The target was Cupin 2 conserved barrel domain-containing protein.

Target sequence: MKKYSLQKMTRGWFIGDFSPACLKTKAAEAGVKLYKKGDYEEAHFHKVATEVTAIISGKAKVNGRRYGAGDILVIEPGECADFLALEDVRTVVIKIPGAPNDKFIKEGPGNAEHCNPHGGKRKPLPRRRL

Starting nanobody, numbered sequentially along the chain: QVQLVESVGGLVQPGDSLRLSCAASGPDINKYIMAWFRQVPGKEREFVSHISRRGRANYADSVEGRFTISRDSAKRTVYLQMNTLAPEDTAAYYCAAVKGYFASLGNPDSIDSWGQGTLVTVSS

Computed backbone of the complex, before any changes:
Amino acid sequence: MKKYSLQKMTRGWFIGDFSPACLKTKAAEAGVKLYKKGDYEEAHFHKVATEVTAIISGKAKVNGRRYGAGDILVIEPGECADFLALEDVRTVVIKIPGAPNDKFIKEGPGNAEHCNPHGGKRKPLPRRRL
Amino acid sequence: QVQLVESVGGLVQPGDSLRLSCAASGPDINKYIMAWFRQVPGKEREFVSHISRRGRANYADSVEGRFTISRDSAKRTVYLQMNTLAPEDTAAYYCAAVKGYFASLGNPDSIDSWGQGTLVTVSS
């Protein structure tokens, strides 16, 4: 049995095809995310991965709706979502499969549910291990 | 690097309105998440509002419904309309620009530029 520390992981990501990782795999990415009140992640989507985000503590706003502890959000491929921490927030995030460079910026108005990744050039965001 | 200058704040009465502006020079502000933060002396800086590159506005719970953020790209300016001001709103207000997709006070590298700050005082 090997012990690791969450604080030594890049932005809480501890399983996936990256370094550091507790388990290197392309099958999934898993992380624990720590947000301070006011932290904001701009709307983005995945082309391949389904993201599952469980809110463990705190309150967040996602696509204009409020969520709290015990809520689990499933974000399908092509579905845009932003994230605003309304207080300090802890989440567990799982992405299946673990697709590298699978985060894209939405073009046009901030409607998360009907992103169209076609029709214009889109650039993958650099992975920031959020 | 974008440079940011806030308008002069002021001393106002409870219930008054005040509009802050943040004038930008350098790169186009449409390439940034633009944000307002505030700081009461002796306390940590806190989130007030931001506006995404695509115009989605978000607010801290304490100001939602009273404050409005907006962007005028032709004037290179971001505004904060502050209505129904209360003594709790007394603070130094800072404009900020974020080039990345993540804006965090907990990650100082996520904030690319700060304004100098402007004091808003709401009498008690």
């Amino acid at each position: 049995m090997k012990k690791y520390s969450l604080q030594k992981m890049t932005r809480g990501w501890f399983i996936g095809d990256f370094s550091p990782a507790c388990l290197k795999t392309k099958a999934a990415e898993a992380g624990v995310k720590l947000y301070k009140k006011g932290d904001y992640e701009e709307a983005h989507f995945h082309k391949v991965a389904t993201e599952v985000t469980a809110i463990i503590s705190g309150k967040a706003k996602v696509n204009g709706r409020r969520y709290g502890a015990g809520d689990i959000l499933v974000i399908e491929p092509g579905e845009c979502a932003d994230f605003l921490a309304l207080e300090d927030v802890r989440t567990v995030v799982i992405k299946i499969p673990g697709a590298p460079n699978d985060k894209f910026i939405k073009e046009g108005p901030g409607n998360a549910e009907h992103c169209n990744p076609h029709g214009g050039k889109r650039k993958p965001l650099p992975r920031r291990r959020l | 690097q974008v440079q940011l200058v806030e308008s002069v704040g002021g001393l106002v009465q409870p219930g008054d309105s005040l509009r802050l502006s943040c004038a930008a020079s350098g790169p186009d502000i449409n390439k940034y998440i633009m944000a307002w933060f505030r700081q009461v002396p002796g306390k940590e800086r806190e989130f007030v509002s931001h506006i995404s590159r695509r115009g989605r506005a978000n607010y801290a719970d304490s100001v939602e419904g009273r404050f409005t953020i907006s962007r005028d790209s032709a004037k290179r300016t971001v505004y904060l309309q502050m209505n129904t001001l209360a003594p709790e709103d007394t603070a130094a207000y800072y404009c900020a620009a974020v080039k990345g997709y993540f804006a965090s006070l907990g990650n100082p590298d996520s904030i690319d530029s700060w304004g100098q700050g402007t004091l808003v005082t709401v009498s008690s």

Nothing was measured; all structures and effects on binding were computational predictions.

## Variant 1: Ser52 and Gly106

Lysine in place of Ser52 in CDR2, with arginine in place of Gly106 in CDR3, greatly reduced predicted binding relative to the starting nanobody, which remained the parent. Ser52 had rested against target Tyr40 and Glu42, while Gly106 had grazed target Lys36 and Asp39. The variant could not be placed reliably. Long, charged side chains may have crowded these sites, but neither mutation was tested alone.

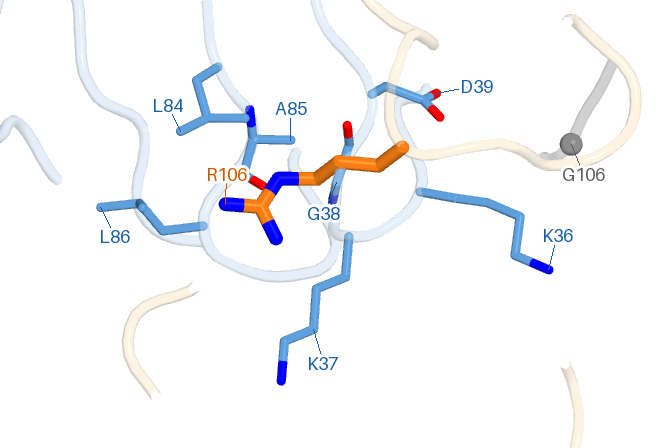
Arginine (orange) in place of Gly106 (gray), overlaid on the parent's pose, with target residues including Lys36, Gly38 and Asp39 in blue. Only one of the repeated predictions is pictured each time, with dashes for its possible hydrogen bonds; the text follows the consensus of the predictions, so the two can differ.

## Variant 2: Arg56 and Phe102

The predicted effect of isoleucine in place of Arg56 in CDR2 and arginine in place of Phe102 in CDR3 was negative. Ile56 barely reached target Asp82, formerly a salt-bridge partner. Phe102 had lain across target Tyr35, Asp39, Tyr40, Glu41 and Leu130, whereas Arg102 paired with Glu41 but sat near the target's like-charged Lys103. Either change could have contributed, and both were dropped.

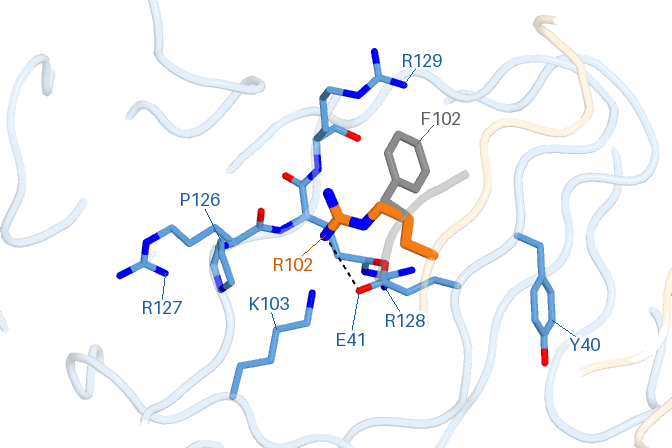
Arginine in place of Phe102, with target Tyr40, Glu41 and Lys103.

## Variant 3: Ser52 and Tyr101

Asparagine in place of Ser52 and glutamine in place of Tyr101 in CDR3 gave a large predicted loss. In the parent, Tyr101 had made a backbone hydrogen bond with target Glu42 and touched target Glu41, Lys103, Leu125 and Arg128. No dependable complex emerged, leaving extra bulk at 52 and lost hydrophobic surface at 101 as possible causes. The parent was kept.

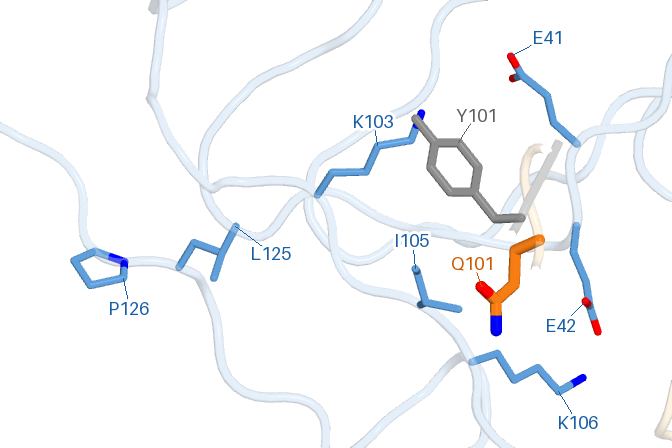
Glutamine in place of Tyr101, with target Glu41, Glu42, Lys103 and Leu125.

## Variant 4: Phe102

Glycine in place of Phe102 was predicted to impair binding and was discarded. It removed the ring that had covered target Tyr35 and the stretch from Asp39 to Glu41, and the binding mode became uncertain. Glycine offers no side chain to bury and loosens the backbone, so either lost contact or a more mobile CDR3 could explain the result.

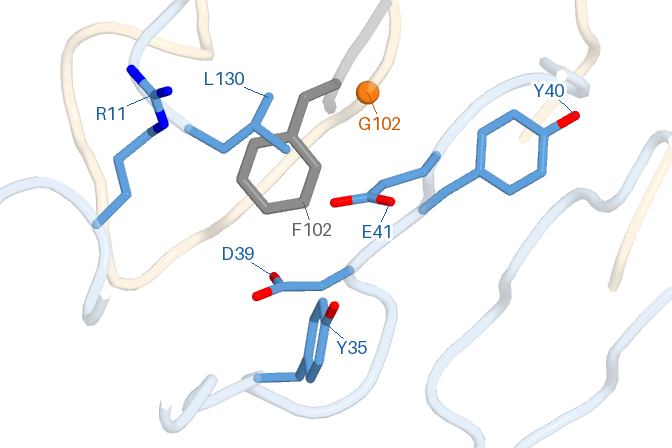
Glycine in place of Phe102, with target Tyr35, Asp39, Tyr40 and Glu41.

## Variant 5: Arg56

With tryptophan in place of Arg56, predicted binding was reduced. The arginine had leaned on target Asn63 and formed a salt bridge with target Asp82. Tryptophan could not supply that charge, and its rigid double ring may have been hard to accommodate, although the modelled complex was too uncertain to show this. The parent kept Arg56.

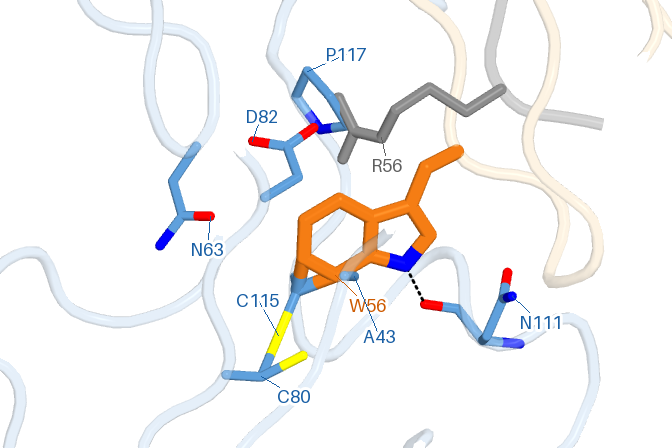
Tryptophan in place of Arg56, with target Ala43, Asn63 and Asp82.

## Variant 6: Arg54 and Phe102

Histidine in place of Arg54 in CDR2 and tyrosine in place of Phe102 left predicted binding essentially unchanged. Arg54 had contacted target Lys106 and Gly108; His54 stayed against Lys106 and hydrogen-bonded to its backbone. Tyr102 preserved the ring's contact with target Asp39, Tyr40 and Glu41 and added a hydrogen bond to Asp39, but lost Tyr35 and Leu130. The new bonds brought no net benefit, and neither mutation was adopted.

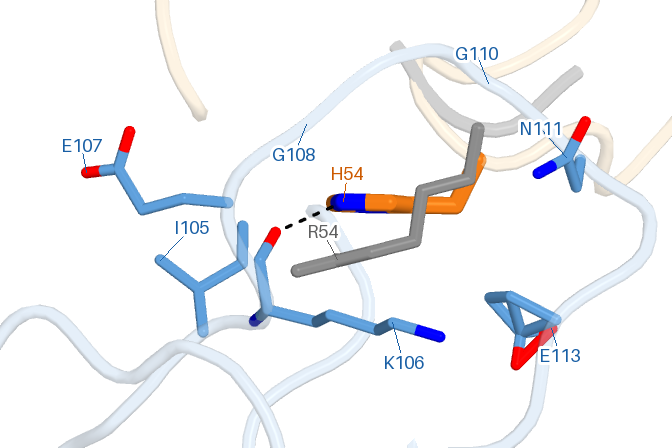
Histidine in place of Arg54, with target Lys106, Glu107 and Gly108.

## Variant 7: Arg53 and Leu105

A large predicted loss followed from phenylalanine in place of Arg53 in CDR2 and arginine in place of Leu105 in CDR3. Arg53 had held target Glu42 through a salt bridge and a backbone hydrogen bond, while Leu105 had only brushed target Asp39. Removing the charged partner of Glu42 was a plausible cause, but the variant had no trustworthy pose and Arg105 could also have been responsible. Both mutations were dropped.

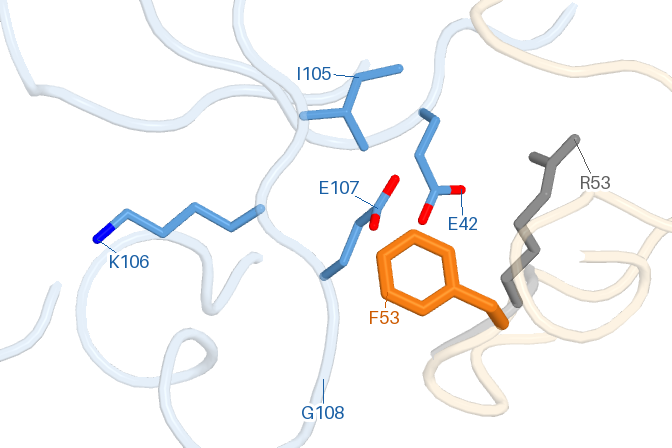
Phenylalanine in place of Arg53, with target Glu42, Lys106 and Glu107.

## Variant 8: Ile33

Aspartate in place of Ile33 in CDR1 had a strongly negative predicted effect and was rejected. Isoleucine had sat against target Tyr40 and Glu42. Although the variant's placement was unresolved, the chemistry suggested a reason: aspartate would take hydrophobic surface away from the tyrosine ring and bring a negative charge beside the glutamate.

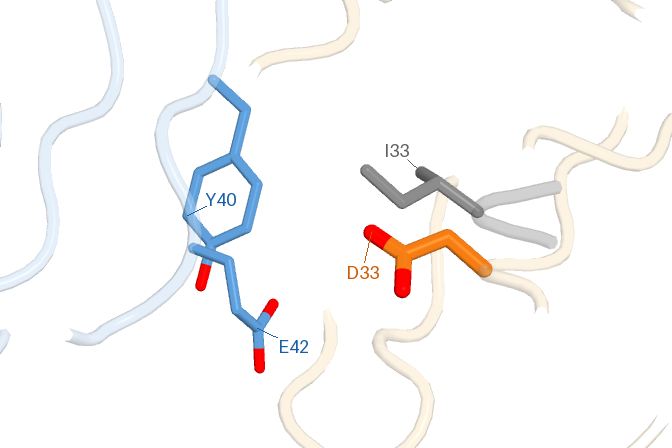
Aspartate in place of Ile33, with target Tyr40 and Glu42.

## Variant 9: Tyr101 and Ser104

Phenylalanine in place of Tyr101 and threonine in place of Ser104, both in CDR3, were predicted to impair binding severely. Tyr101 had lain against target Glu41 and Lys103, and Ser104 had hydrogen-bonded to target Asp39. The mutations only removed a hydroxyl and added a methyl group, yet no reliable interface remained. The old contacts did not explain so large an effect, and the parent stood.

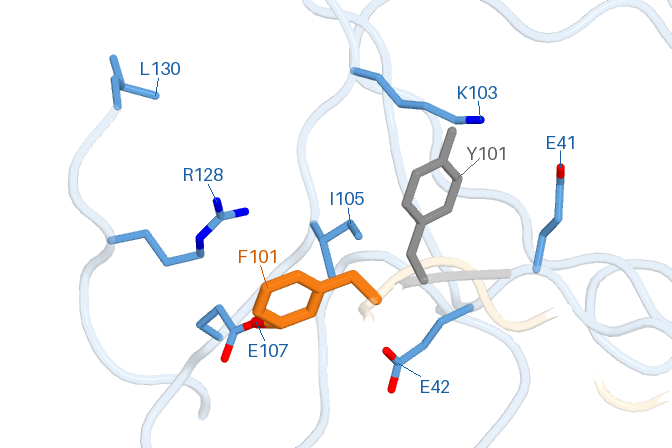
Phenylalanine in place of Tyr101, with target Glu41, Glu42, Lys103 and Arg128.

## Variant 10: Arg56 and Tyr101

Tyrosine in place of Arg56 with isoleucine in place of Tyr101 had a roughly neutral predicted effect. Tyr56 gave up the salt bridge to target Asp82, but lay against it and target Ala43 and hydrogen-bonded to the backbone of target Asn111 and Ala112. Ile101 kept the backbone bond to target Glu42 and met target Ile105. Neither original side chain appeared indispensable in this combination, but the parent was retained.

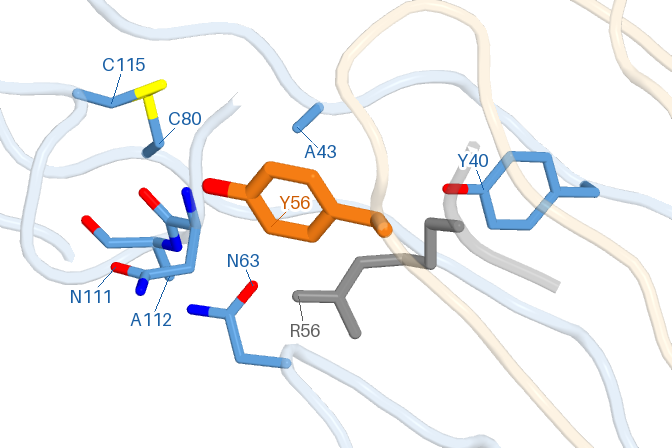
Tyrosine in place of Arg56, with target Ala43, Asn63, Asn111 and Ala112.

## Variant 11: Phe102

With leucine in place of Phe102, predicted binding was about the same. Leucine only skimmed target Tyr40 and Glu41, while binder Ser104 gained contact with target Asp39. The ring's broad contacts therefore seemed dispensable, although the glycine result suggested that some side chain was useful here. Phe102 stayed in the parent.

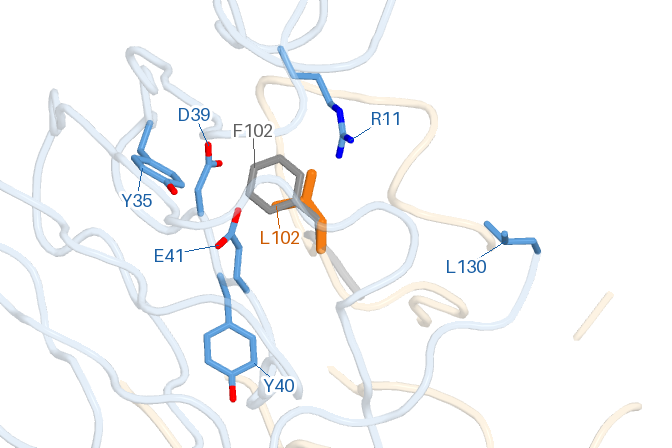
Leucine in place of Phe102, with target Asp39, Tyr40 and Glu41.

## Variant 12: Tyr101 and Asn107

Methionine in place of Tyr101 and glycine in place of Asn107 in CDR3 sharply reduced predicted binding. Tyr101 had sat along target Glu41 and Glu42, whereas Asn107 had scarcely reached target Arg11. The variant settled into no convincing pose. Both mutations added flexibility, which may have disturbed the loop, but their effects could not be separated and neither was kept.

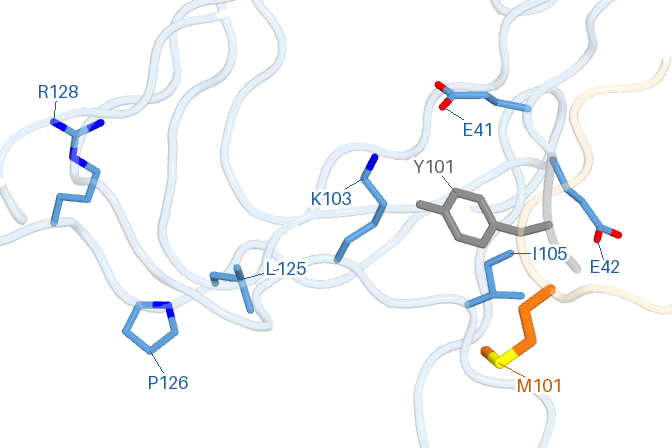
Methionine in place of Tyr101, with target Glu41, Glu42, Lys103 and Ile105.

## Variant 13: Ile33 and Lys99

Leucine in place of Ile33 and leucine in place of Lys99 in CDR3 improved predicted binding, and this variant became the parent. Leu33 kept the hydrophobic contact with target Tyr40 and lost the one with Glu42. Position 99 had no consistent target contact before or after. Elsewhere, binder Arg53 gained a salt bridge to target Glu107 and the backbone of binder Arg54 bonded to target Glu42, while framework Phe47 left target Gly38 and Leu84. The loops may have seated better, though neither mutation could be credited alone.

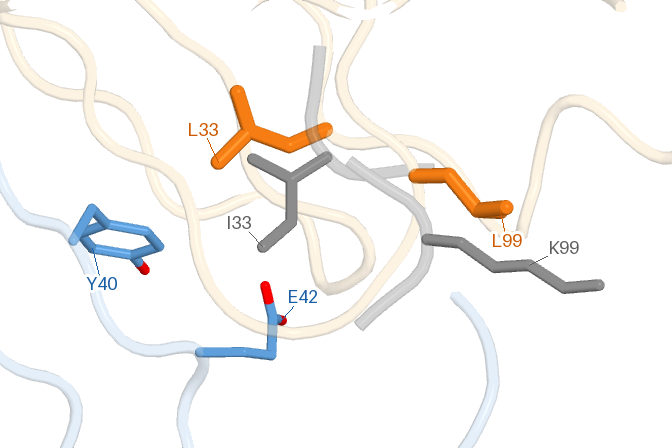
Leucines in place of Ile33 and Lys99, with target Tyr40 and Glu42.

## Variant 14: Asp28 and Leu99

Serine in place of Asp28 in CDR1 and tyrosine in place of Leu99 gave a predicted gain, and both were carried forward. Neither position engaged the target steadily in parent or variant. Binder Arg54 acquired a hydrogen bond to the backbone of target Asn111, and binder Phe102 lost touch with target Leu130. These contacts did not clearly explain the gain, which may have come indirectly through loop shape or overall charge.

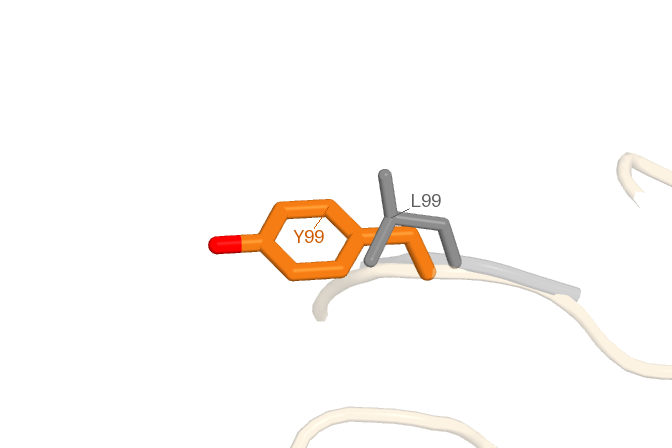
Tyrosine in place of Leu99, with no target residue near enough to be drawn.

## Variant 15: Phe102 and Gly106

For isoleucine in place of Phe102 and asparagine in place of Gly106, the predicted effect was strongly negative. In the current parent, Phe102 had rested on target Asp39, and Gly106 had lightly touched target Lys37 and Gly38. The variant's contacts could not be assigned with confidence. Since leucine had been tolerated at 102 in an earlier parent, isoleucine's branching near the backbone or the loss of glycine seemed likelier causes than removal of the ring. Both mutations were discarded.

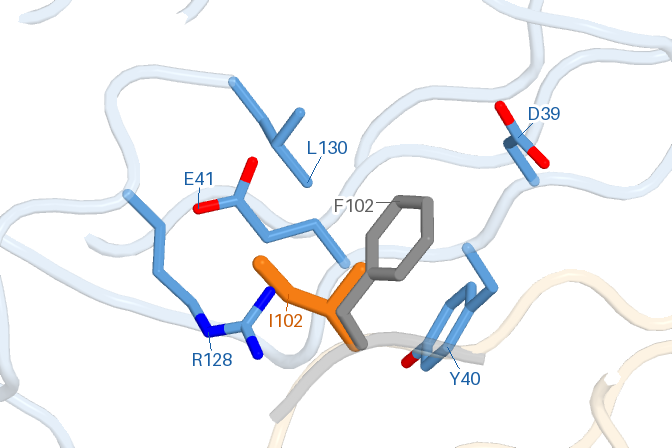
Isoleucine in place of Phe102, with target Asp39, Tyr40 and Glu41.

## Variant 16: Arg54

Serine in place of Arg54 was predicted to improve binding and joined the parent. Arginine had contacted target Glu42, Ala43 and Asn111, but had also held its positive charge close to target Lys106. Serine kept the backbone hydrogen bond to Glu42 and bonded to it through the side chain as well, while binder Arg56 gained a hydrogen bond to target Asn63. Relief of repulsion and a well-placed hydroxyl probably outweighed the lost contacts.

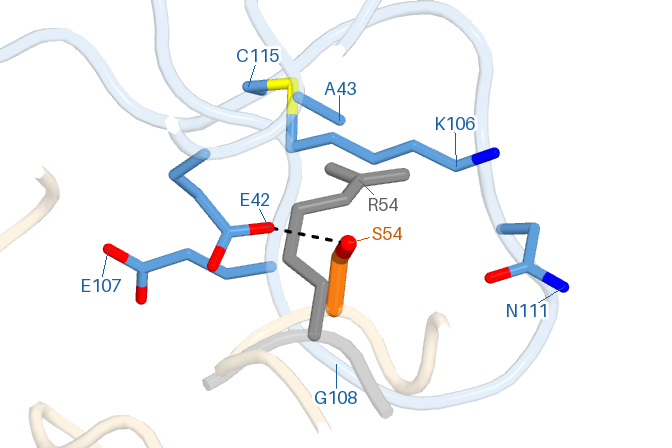
Serine in place of Arg54, with target Glu42, Ala43, Lys106 and Asn111.

## Variant 17: Ser52 and Phe102

Aspartate in place of both Ser52 and Phe102 produced a large predicted loss, and the parent was kept. Ser52 had touched target Tyr40 and hydrogen-bonded to target Glu42, and Phe102 had lain against target Asp39 and Glu41. No credible pose was found. Both carboxylates would have faced an acidic stretch, making repulsion a likely cause, although each one's share was unknown.

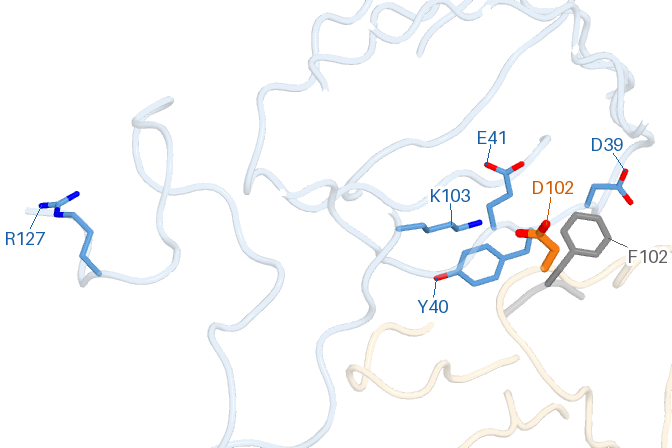
Aspartate in place of Phe102, with target Asp39, Tyr40 and Glu41.

## Resulting design

The best design was variant 16, with serine in place of Asp28, leucine in place of Ile33, serine in place of Arg54 and tyrosine in place of Lys99. Its predicted binding was greatly improved over the start, and its interface was modelled with confidence.

Final sequence: QVQLVESVGGLVQPGDSLRLSCAASGPSINKYLMAWFRQVPGKEREFVSHISRSGRANYADSVEGRFTISRDSAKRTVYLQMNTLAPEDTAAYYCAAVYGYFASLGNPDSIDSWGQGTLVTVSS

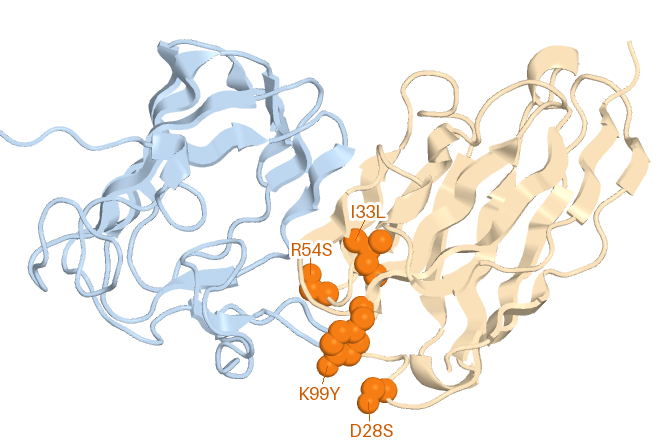
The whole final complex, with the target in pale blue, the binder in pale orange and side chains that differ from the start as orange spheres.

## What the predictions favored

The predictions favored a binder that followed the target's acidic stretch from Gly38 to Glu42. In CDR3, Tyr101, Ala103 and Leu105 paired backbone to backbone with target Glu42, Tyr40 and Gly38, respectively, and Ser104 hydrogen-bonded to target Asp39. Position 102 suited phenylalanine or leucine, and accepted tyrosine in a paired variant. Target Tyr40 was met by binder His50 and an aliphatic side chain at 33.

In CDR2, the favored arrangement put small hydroxyl side chains at 52 and 54 beside target Glu42, and arginines at 53 and 56 opposite target Glu107 and Asp82. Binder Asn58 met target Lys61 and Leu84, while framework Asp61 and Glu64 paired with target Arg66, though these positions were never varied.

Single mutations argued against aspartate at 33, tryptophan at 56, glycine at 102 and arginine at 54 beside target Lys106. Paired mutations suggested, less certainly, avoiding larger or charged residues at 52, charge at 102, and replacement of binder Arg53, Ser104 or Gly106.